Engineer: The surface this antibody Fv covers is a helix and its neighbouring strands and loops on an ACT domain-containing protein.

The target sequence is: MNVNTNAIDWYQVSYAITGFDRPSFVRDIAEVIPQDDTCQLTQLCFEADGVRASGWLTVRVQQKQGFITIDNRLRAVRGIVSVKADQSQFANS

The starting design is: VH: EVQLVESGGGLVQPGRSLRLSCTASGFTFSKFYMDWVRQAPGKGLEWVAEIETKKNGGHTEYAESVKGRFTISRDDSKSIVYLQMNSLRTEDTALYYCTRENLSYTDNVLIAALDVWGKGTTVTVSS VL: DIQMTQSPSSVSASVGDRVTITCRASQSYVSEVNWYQQKPGKAPKLLIYKASNLHSGVPSRFSGSGSGTDFTLTISSLQPEDFASYFCQQSLELPLTFGGGTKVEME

Here is the predicted structure of the unmutated complex.
Amino acid sequence: MNVNTNAIDWYQVSYAITGFDRPSFVRDIAEVIPQDDTCQLTQLCFEADGVRASGWLTVRVQQKQGFITIDNRLRAVRGIVSVKADQSQFANS
Amino acid sequence: EVQLVESGGGLVQPGRSLRLSCTASGFTFSKFYMDWVRQAPGKGLEWVAEIETKKNGGHTEYAESVKGRFTISRDDSKSIVYLQMNSLRTEDTALYYCTRENLSYTDNVLIAALDVWGKGTTVTVSS
Amino acid sequence: DIQMTQSPSSVSASVGDRVTITCRASQSYVSEVNWYQQKPGKAPKLLIYKASNLHSGVPSRFSGSGSGTDFTLTISSLQPEDFASYFCQQSLELPLTFGGGTKVEME
Repeated sequence: MNVNTNAIDWYQVSYAITGFDRPSFVRDIAEVIPQDDTCQLTQLCFEADGVRASGWLTVRVQQKQGFITIDNRLRAVRGIVSVKADQSQFANS
Repeated sequence: EVQLVESGGGLVQPGRSLRLSCTASGFTFSKFYMDWVRQAPGKGLEWVAEIETKKNGGHTEYAESVKGRFTISRDDSKSIVYLQMNSLRTEDTALYYCTRENLSYTDNVLIAALDVWGKGTTVTVSS
Repeated sequence: DIQMTQSPSSVSASVGDRVTITCRASQSYVSEVNWYQQKPGKAPKLLIYKASNLHSGVPSRFSGSGSGTDFTLTISSLQPEDFASYFCQQSLELPLTFGGGTKVEME
């Protein structure tokens, strides 16, 4: 089953993103997420006006390799100006 | 001071077992992934195993050459990571390092590296 | 698996020399490349992470560059304490893999 049944088995990360808008900018950001059951897009929220884009992306990953892959791909998306990752844990320390 | 100290190495015959221990100090052990890396005499470095934090599920991963024979585990209350090595083969002969995995951001740059290493413990598998 | 091919396997150099070590990844989009220094009888030490970032306490004569498949470690002016072996390592995918190493030795 593809559904995460154990929240403590997942690492959550949020990315605050700014960039230059273009056709397919937000789609290209969403496409950095591996299409498998180890990675899960949980939030995607962007504001874009045809010149500038800003927003955030939240993902859950089962393995750190998913996080590393997403970070690597995300920073390579054309038009990105800034990516800031917040890898705060869901559980209190 | 951040330290990792390995123990439990020795000389054993093929087919036998050993358990390596690695005692950590100077940092919050439960927050870090831990790895074992080995170096055969005169050879390069080979990653062996990884264990996640218990908060992230405690999952383990292994190199294909050791899968099914080696088991990595951790005791966060004692700040110890273990490597149980069963069915040892001559090709397992190496210096075994305990390593701390740093997965974090510094100045918005992802660190994904083995940033603390022990001195290693020697395992010799010989008839 | 991502293979890391490192060259040269050894270099003879004198104090003050500029030394360049190269590492090639078998896949193009790798950027998670680290460099380690290992002195004889000692454990490896992290020098550089993510291709070009100096780890804390590493002297500025060390630098890294590269992206995609080709990565370099440069020592701008070799010092006596820099005679050691150097390893590149990718951390993008498991298994983590290391280059074969480069021994930098006194000429």

Analyst: Heavy-chain E50 and E101 form salt bridges with target K64, while heavy-chain CDR3 lies across target F67, I68 and D71. The light chain meets the same helix from Q65 to N72. Numbering is sequential along each chain. All structures and binding outcomes here are computed predictions, not measurements.

Engineer: What is the net effect on binding of heavy-chain Y33L, in CDR1?

Analyst: A predicted net gain, so this candidate becomes the running best. Leucine rests against target K64 as tyrosine does. Elsewhere, heavy-chain E52 and L103 now reach target Y11, and heavy-chain K55 reaches target D9. The smaller side chain may let the neighbouring loops settle closer.

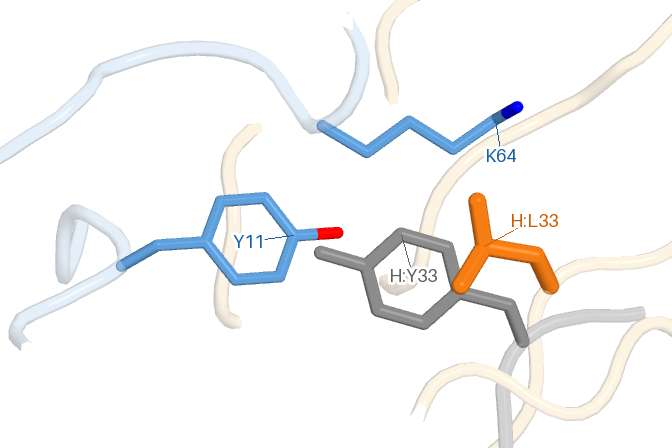
Heavy-chain Y33L is shown with the old side chain in gray, the new one in orange, and target Y11 and K64 in blue. The close-ups each come from a single predicted structure, whose polar contacts are dashed; the description keeps to bonds found in a majority of the models.

Engineer: How would you tag heavy-chain K31P+L103D: better, worse or tie?

Analyst: Far worse in the prediction, with no reliable placement on the target. In the running best, heavy-chain K31 touches target S93, and heavy-chain L103 sits among target Y11, K64, I68 and F90. Burying a charge in that largely nonpolar patch could be costly, and proline could distort CDR1, but their effects cannot be separated here.

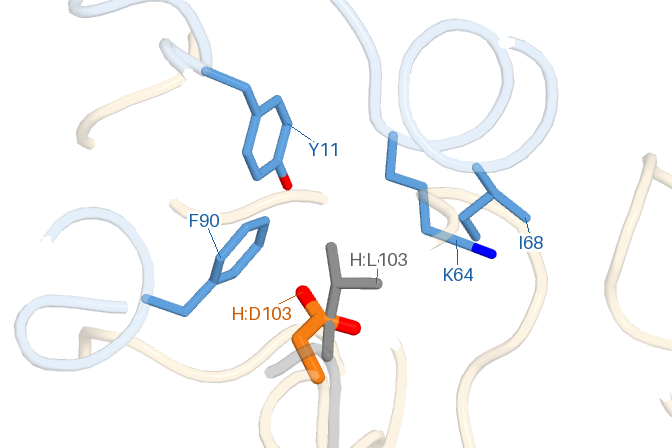
Heavy-chain L103D is laid onto the earlier design's pose beside target Y11, K64, I68 and F90.

Engineer: Is binding worse or better with heavy-chain N56Y, in CDR2?

Analyst: Better, as modelled, and it is carried forward. Asparagine touches target Y11 and hydrogen-bonds to the backbone of D9, whereas tyrosine lies along D9, W10 and Y11. A larger side chain probably covers this stretch better. Elsewhere, heavy-chain N108 gains a backbone hydrogen bond to target R75, and heavy-chain E52 loses its bond to the backbone of target K64.

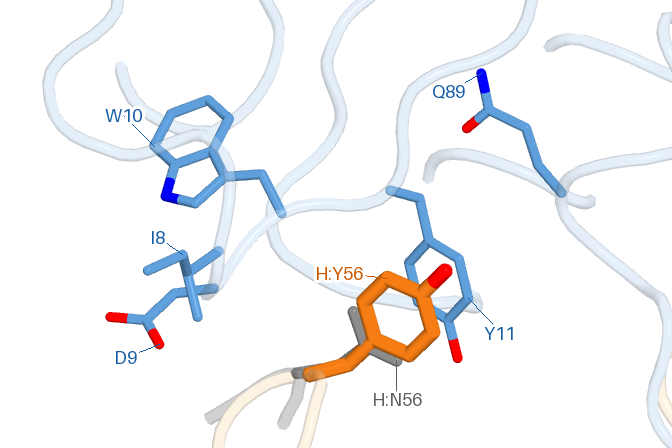
Heavy-chain N56Y is shown with target I8, D9, W10, Y11 and Q89.

Engineer: What is the net effect of heavy-chain E52W + light-chain E32F?

Analyst: A net loss in predicted binding. Heavy-chain E52 hydrogen-bonds to target Y11, while tryptophan lies against target Q62, Q63 and K64 instead. Light-chain F32 keeps the contact with target I68, adds D71 and N72, and removes a negative charge near D71. Losing the Y11 bond may outweigh that relief, though neither replacement is seen alone.

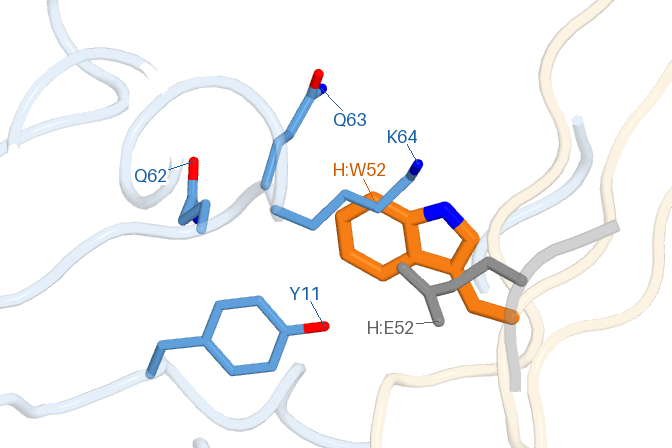
Heavy-chain E52W is shown with target Y11, Q62, Q63 and K64.

Engineer: Better, worse or tie for heavy-chain Y56H?

Analyst: A predicted tie, so tyrosine stays. Histidine keeps the contact with target Y11 but gives up D9 and W10, which suggests that covering the whole stretch is not essential.

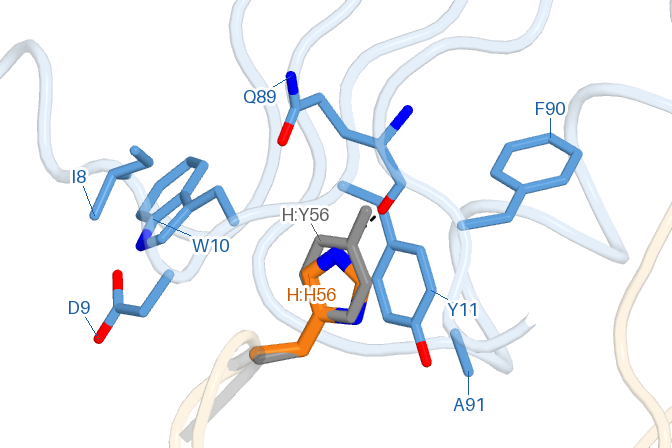
Heavy-chain Y56H is shown with target I8 through Y11 and Q89 through A91.

Engineer: Is binding worse or better with heavy-chain E101F, in CDR3?

Analyst: Better by prediction, and it joins the running best. The salt bridge from this position to target K64 goes, but phenylalanine still leans on that lysine. A ring can suit lysine's long hydrocarbon stem, and with heavy-chain E50 nearby, a second acid may be unnecessary. Light-chain E32 also no longer sits close to the like charge of target D71.

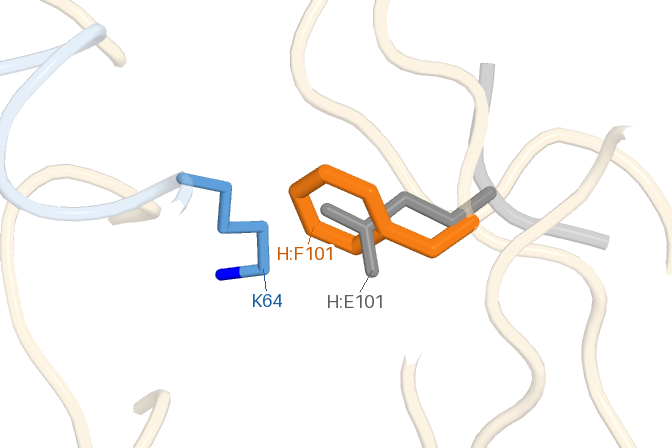
Heavy-chain E101F is shown with target K64.

Engineer: What is the net effect of heavy-chain Y56K?

Analyst: No net effect is predicted, and tyrosine remains. Lysine covers the same target D9, W10 and Y11 and adds A91. Heavy-chain E50 gains contact with target K64, but light-chain E32 is near target D71 again. Reach may matter more here than an aromatic ring.

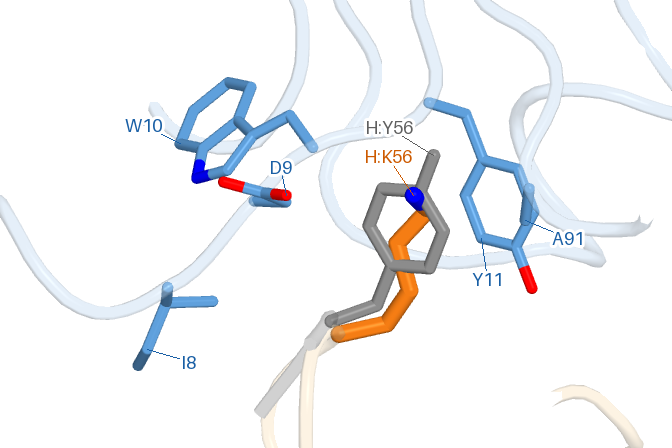
Heavy-chain Y56K is shown with target I8, D9, W10, Y11 and A91.

Engineer: Which tag fits light-chain K50Y, in CDR2?

Analyst: A tie, as computed, so lysine stays. It forms a salt bridge with target D71 but also sits near the positive R75. Tyrosine only grazes those residues and target N72. Losing an attraction and a repulsion together may cancel out.

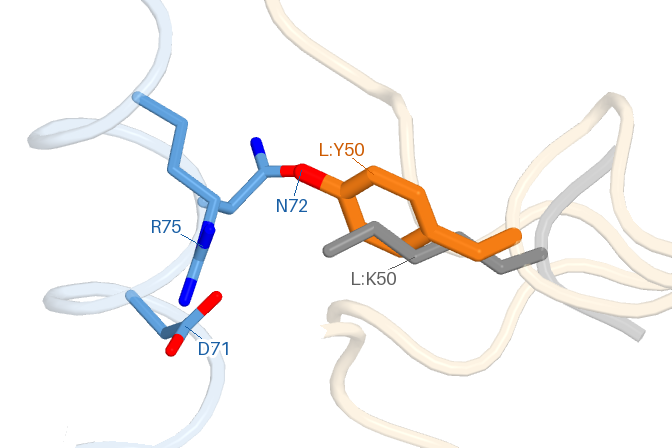
Light-chain K50Y is shown with target D71, N72 and R75.

Engineer: Is binding worse or better with heavy-chain L103A?

Analyst: Neither; predicted binding is unchanged, and leucine is kept. Leucine touches target Y11, K64, F67 and I68, while alanine reaches only K64. Its bulk therefore seems dispensable, so the loss with heavy-chain K31P+L103D more plausibly reflects the aspartate, the proline or both.

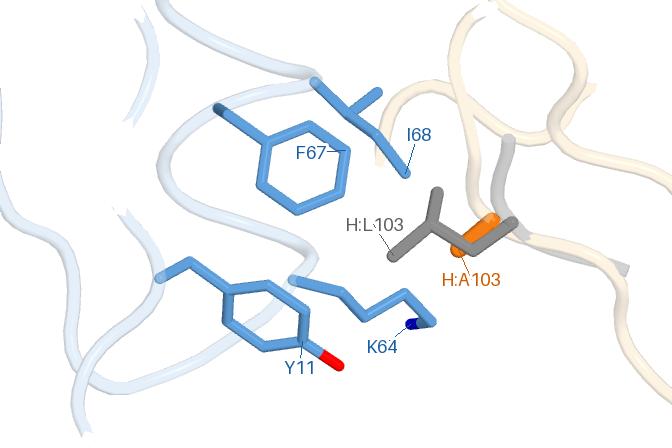
Heavy-chain L103A is shown with target Y11, K64, F67 and I68.

Engineer: What is the net effect of heavy-chain L110Q, further along CDR3?

Analyst: A predicted net loss. Leucine nestles against target F67, I68 and D71, which glutamine hardly reaches. A polar amide is probably a poor match for the nonpolar F67 and I68. Heavy-chain F101 gains contact with target I68, but other binder contacts with target D9, N72 and F90 slip away.

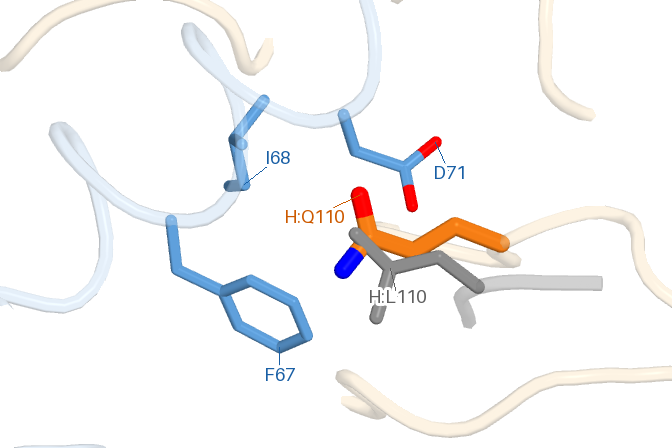
Heavy-chain L110Q is shown with target F67, I68 and D71.

Engineer: Better, worse or tie for light-chain S31Y, in CDR1?

Analyst: A modelled tie, so serine stays. Serine hydrogen-bonds to target N72; tyrosine bonds to it through the backbone and spreads over N72, R75 and A76. However, heavy-chain N108 loses hydrogen bonds to target R75 and V83, which may offset the added surface.

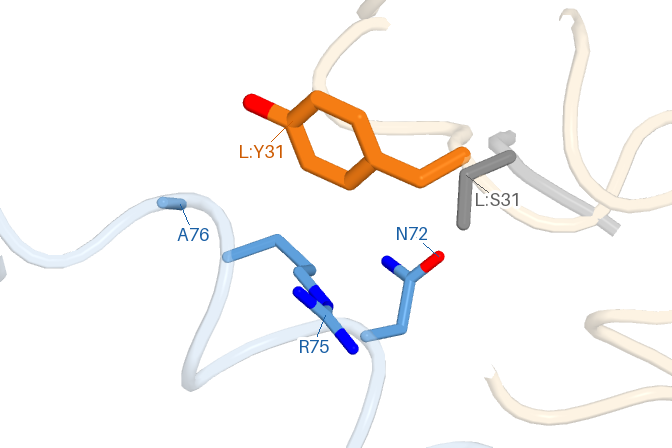
Light-chain S31Y is shown with target N72, R75 and A76.

Engineer: Is binding worse or better with heavy-chain L33F+Y56H?

Analyst: Worse, by prediction. Phenylalanine touches target Y11 as well as K64, and histidine trades target W10 for a hydrogen bond to the backbone of Q89. Meanwhile, heavy-chain L103 loses target Y11, and heavy-chain K55 loses its backbone bond with target D9. Histidine alone ties in an earlier background, and leucine beats tyrosine at heavy-chain 33, so crowding by a ring there is plausible but unproven.

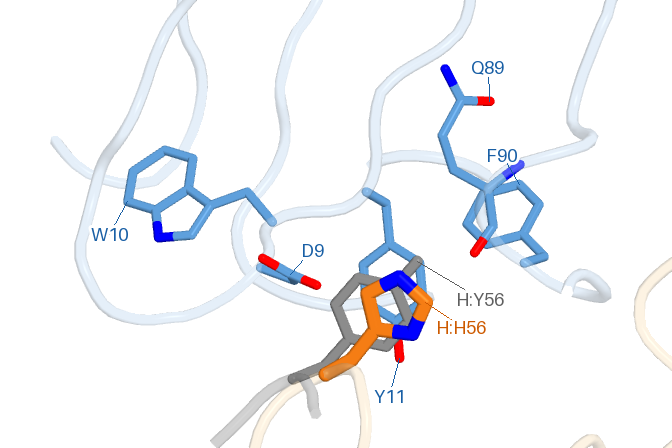
Heavy-chain Y56H is shown with target D9, W10, Y11, Q89 and F90.

Engineer: What is the net effect of heavy-chain K55A+N108G?

Analyst: A net loss in computed binding. Lysine lies against target D9, with a hydrogen bond between their backbones, and asparagine bonds to target R75 and the backbones of V83 and A85. Both replacements leave only faint contact, and glycine may also loosen CDR3. Either could account for the loss.

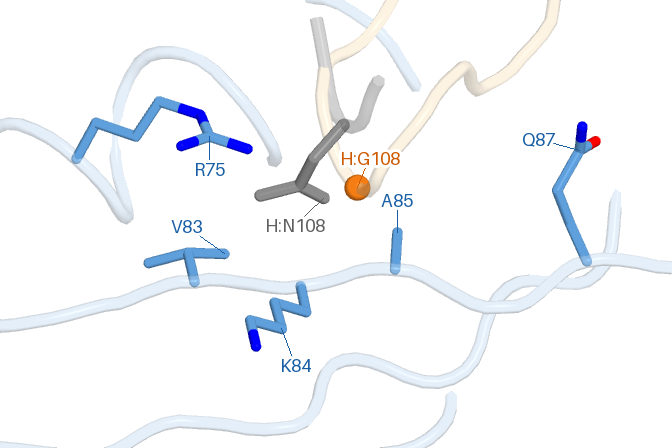
Heavy-chain N108G is shown with target R75, V83, K84, A85 and Q87.

Engineer: How would you tag heavy-chain Y105W, in CDR3?

Analyst: A predicted tie, leaving tyrosine in place. Both rings contact target F67, D71, A85, Q87 and F90, but tryptophan lacks tyrosine's hydrogen bonds to target Y15 and D71. Aromatic coverage seems to matter more than those particular bonds.

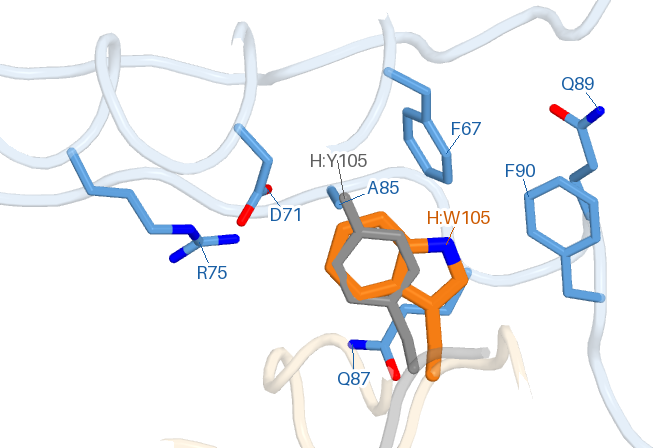
Heavy-chain Y105W is shown with target F67, D71, R75, A85, Q87, Q89 and F90.

Engineer: Is binding worse or better with heavy-chain T106R + light-chain Y29V?

Analyst: Better, as modelled, and both are carried forward. Their own contacts do not explain it. Neither threonine nor arginine holds a steady target contact, nor does the tyrosine, and valine only brushes target N72. The effect may be indirect: heavy-chain E50 gains contact with target K64, heavy-chain F101 with I68, and light-chain V30 with N72. Light-chain K50 is also no longer close to target R75, although light-chain S31 loses its bond to target N72.

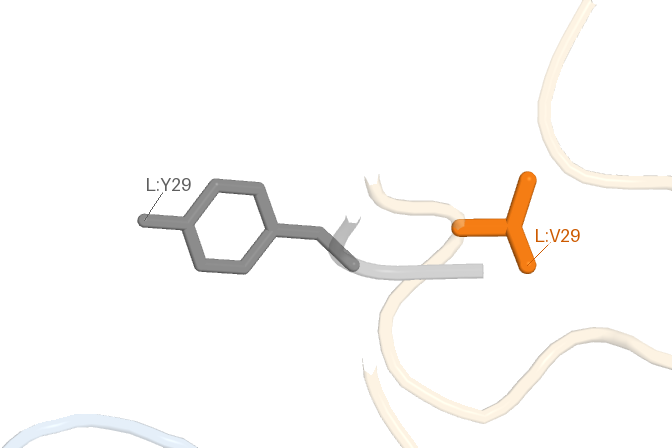
Light-chain Y29V is shown with no target residue close enough to be drawn.

Engineer: What is the net effect of heavy-chain F32G, in CDR1?

Analyst: None is predicted, so phenylalanine stays. Its ring rests on target N92, which glycine scarcely meets. That contact, near the end of the target chain, appears to contribute little.

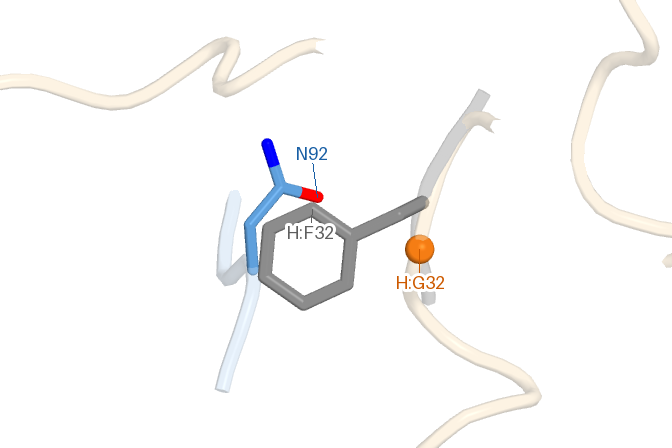
Heavy-chain F32G is shown with target N92.

Engineer: Better, worse or tie for heavy-chain E52D?

Analyst: A computed tie, and glutamate stays. The shorter aspartate no longer lies against target Y11 but keeps the hydrogen bond to it. This fits the idea that the bond, absent with tryptophan, is the useful part.

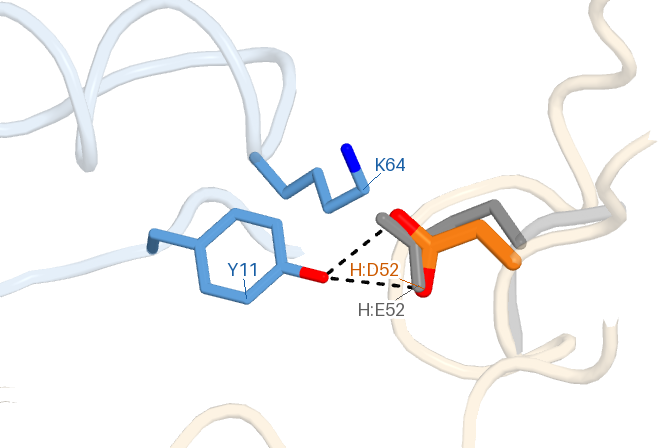
Heavy-chain E52D is shown with target Y11 and K64.

Engineer: Which candidate is best overall?

Analyst: The one carrying heavy-chain Y33L+N56Y+E101F+T106R and light-chain Y29V. Its predicted binding is far better than the starting design's, and its interface is modelled with confidence.

Its sequence is: VH: EVQLVESGGGLVQPGRSLRLSCTASGFTFSKFLMDWVRQAPGKGLEWVAEIETKKYGGHTEYAESVKGRFTISRDDSKSIVYLQMNSLRTEDTALYYCTRFNLSYRDNVLIAALDVWGKGTTVTVSS VL: DIQMTQSPSSVSASVGDRVTITCRASQSVVSEVNWYQQKPGKAPKLLIYKASNLHSGVPSRFSGSGSGTDFTLTISSLQPEDFASYFCQQSLELPLTFGGGTKVEME

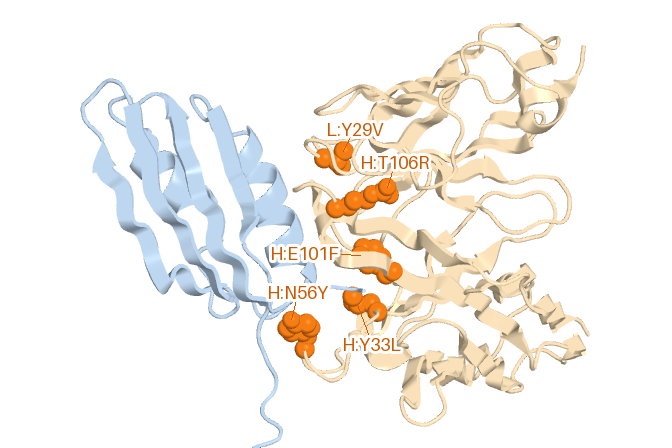
The whole final complex is shown with the target in pale blue, the binder in pale orange, and the side chains that differ from the start as orange spheres.

Engineer: What does this target want from a binder?

Analyst: The predictions favor nonpolar cover over target K64, F67 and I68, from leucines at heavy-chain 33 and 110 and phenylalanine at heavy-chain 101, with heavy-chain E50 keeping a salt bridge to K64. Heavy-chain 103 accepts leucine or alanine, and heavy-chain 105 accepts tyrosine or tryptophan.

Around that core, they favor tyrosine, histidine or lysine at heavy-chain 56, and an acid at heavy-chain 52 that hydrogen-bonds to target Y11. They also favor keeping heavy-chain K55 and N108, which bond to the target's backbone.

They disfavor glutamine at heavy-chain 110 and probably a ring at heavy-chain 33. Heavy-chain K31P+L103D, heavy-chain K55A+N108G, and heavy-chain E52W + light-chain E32F are combinations to avoid, though the evidence applies only to each pair. Added contact alone does not ensure better predicted binding, since a gain in one place often comes with a loss in another.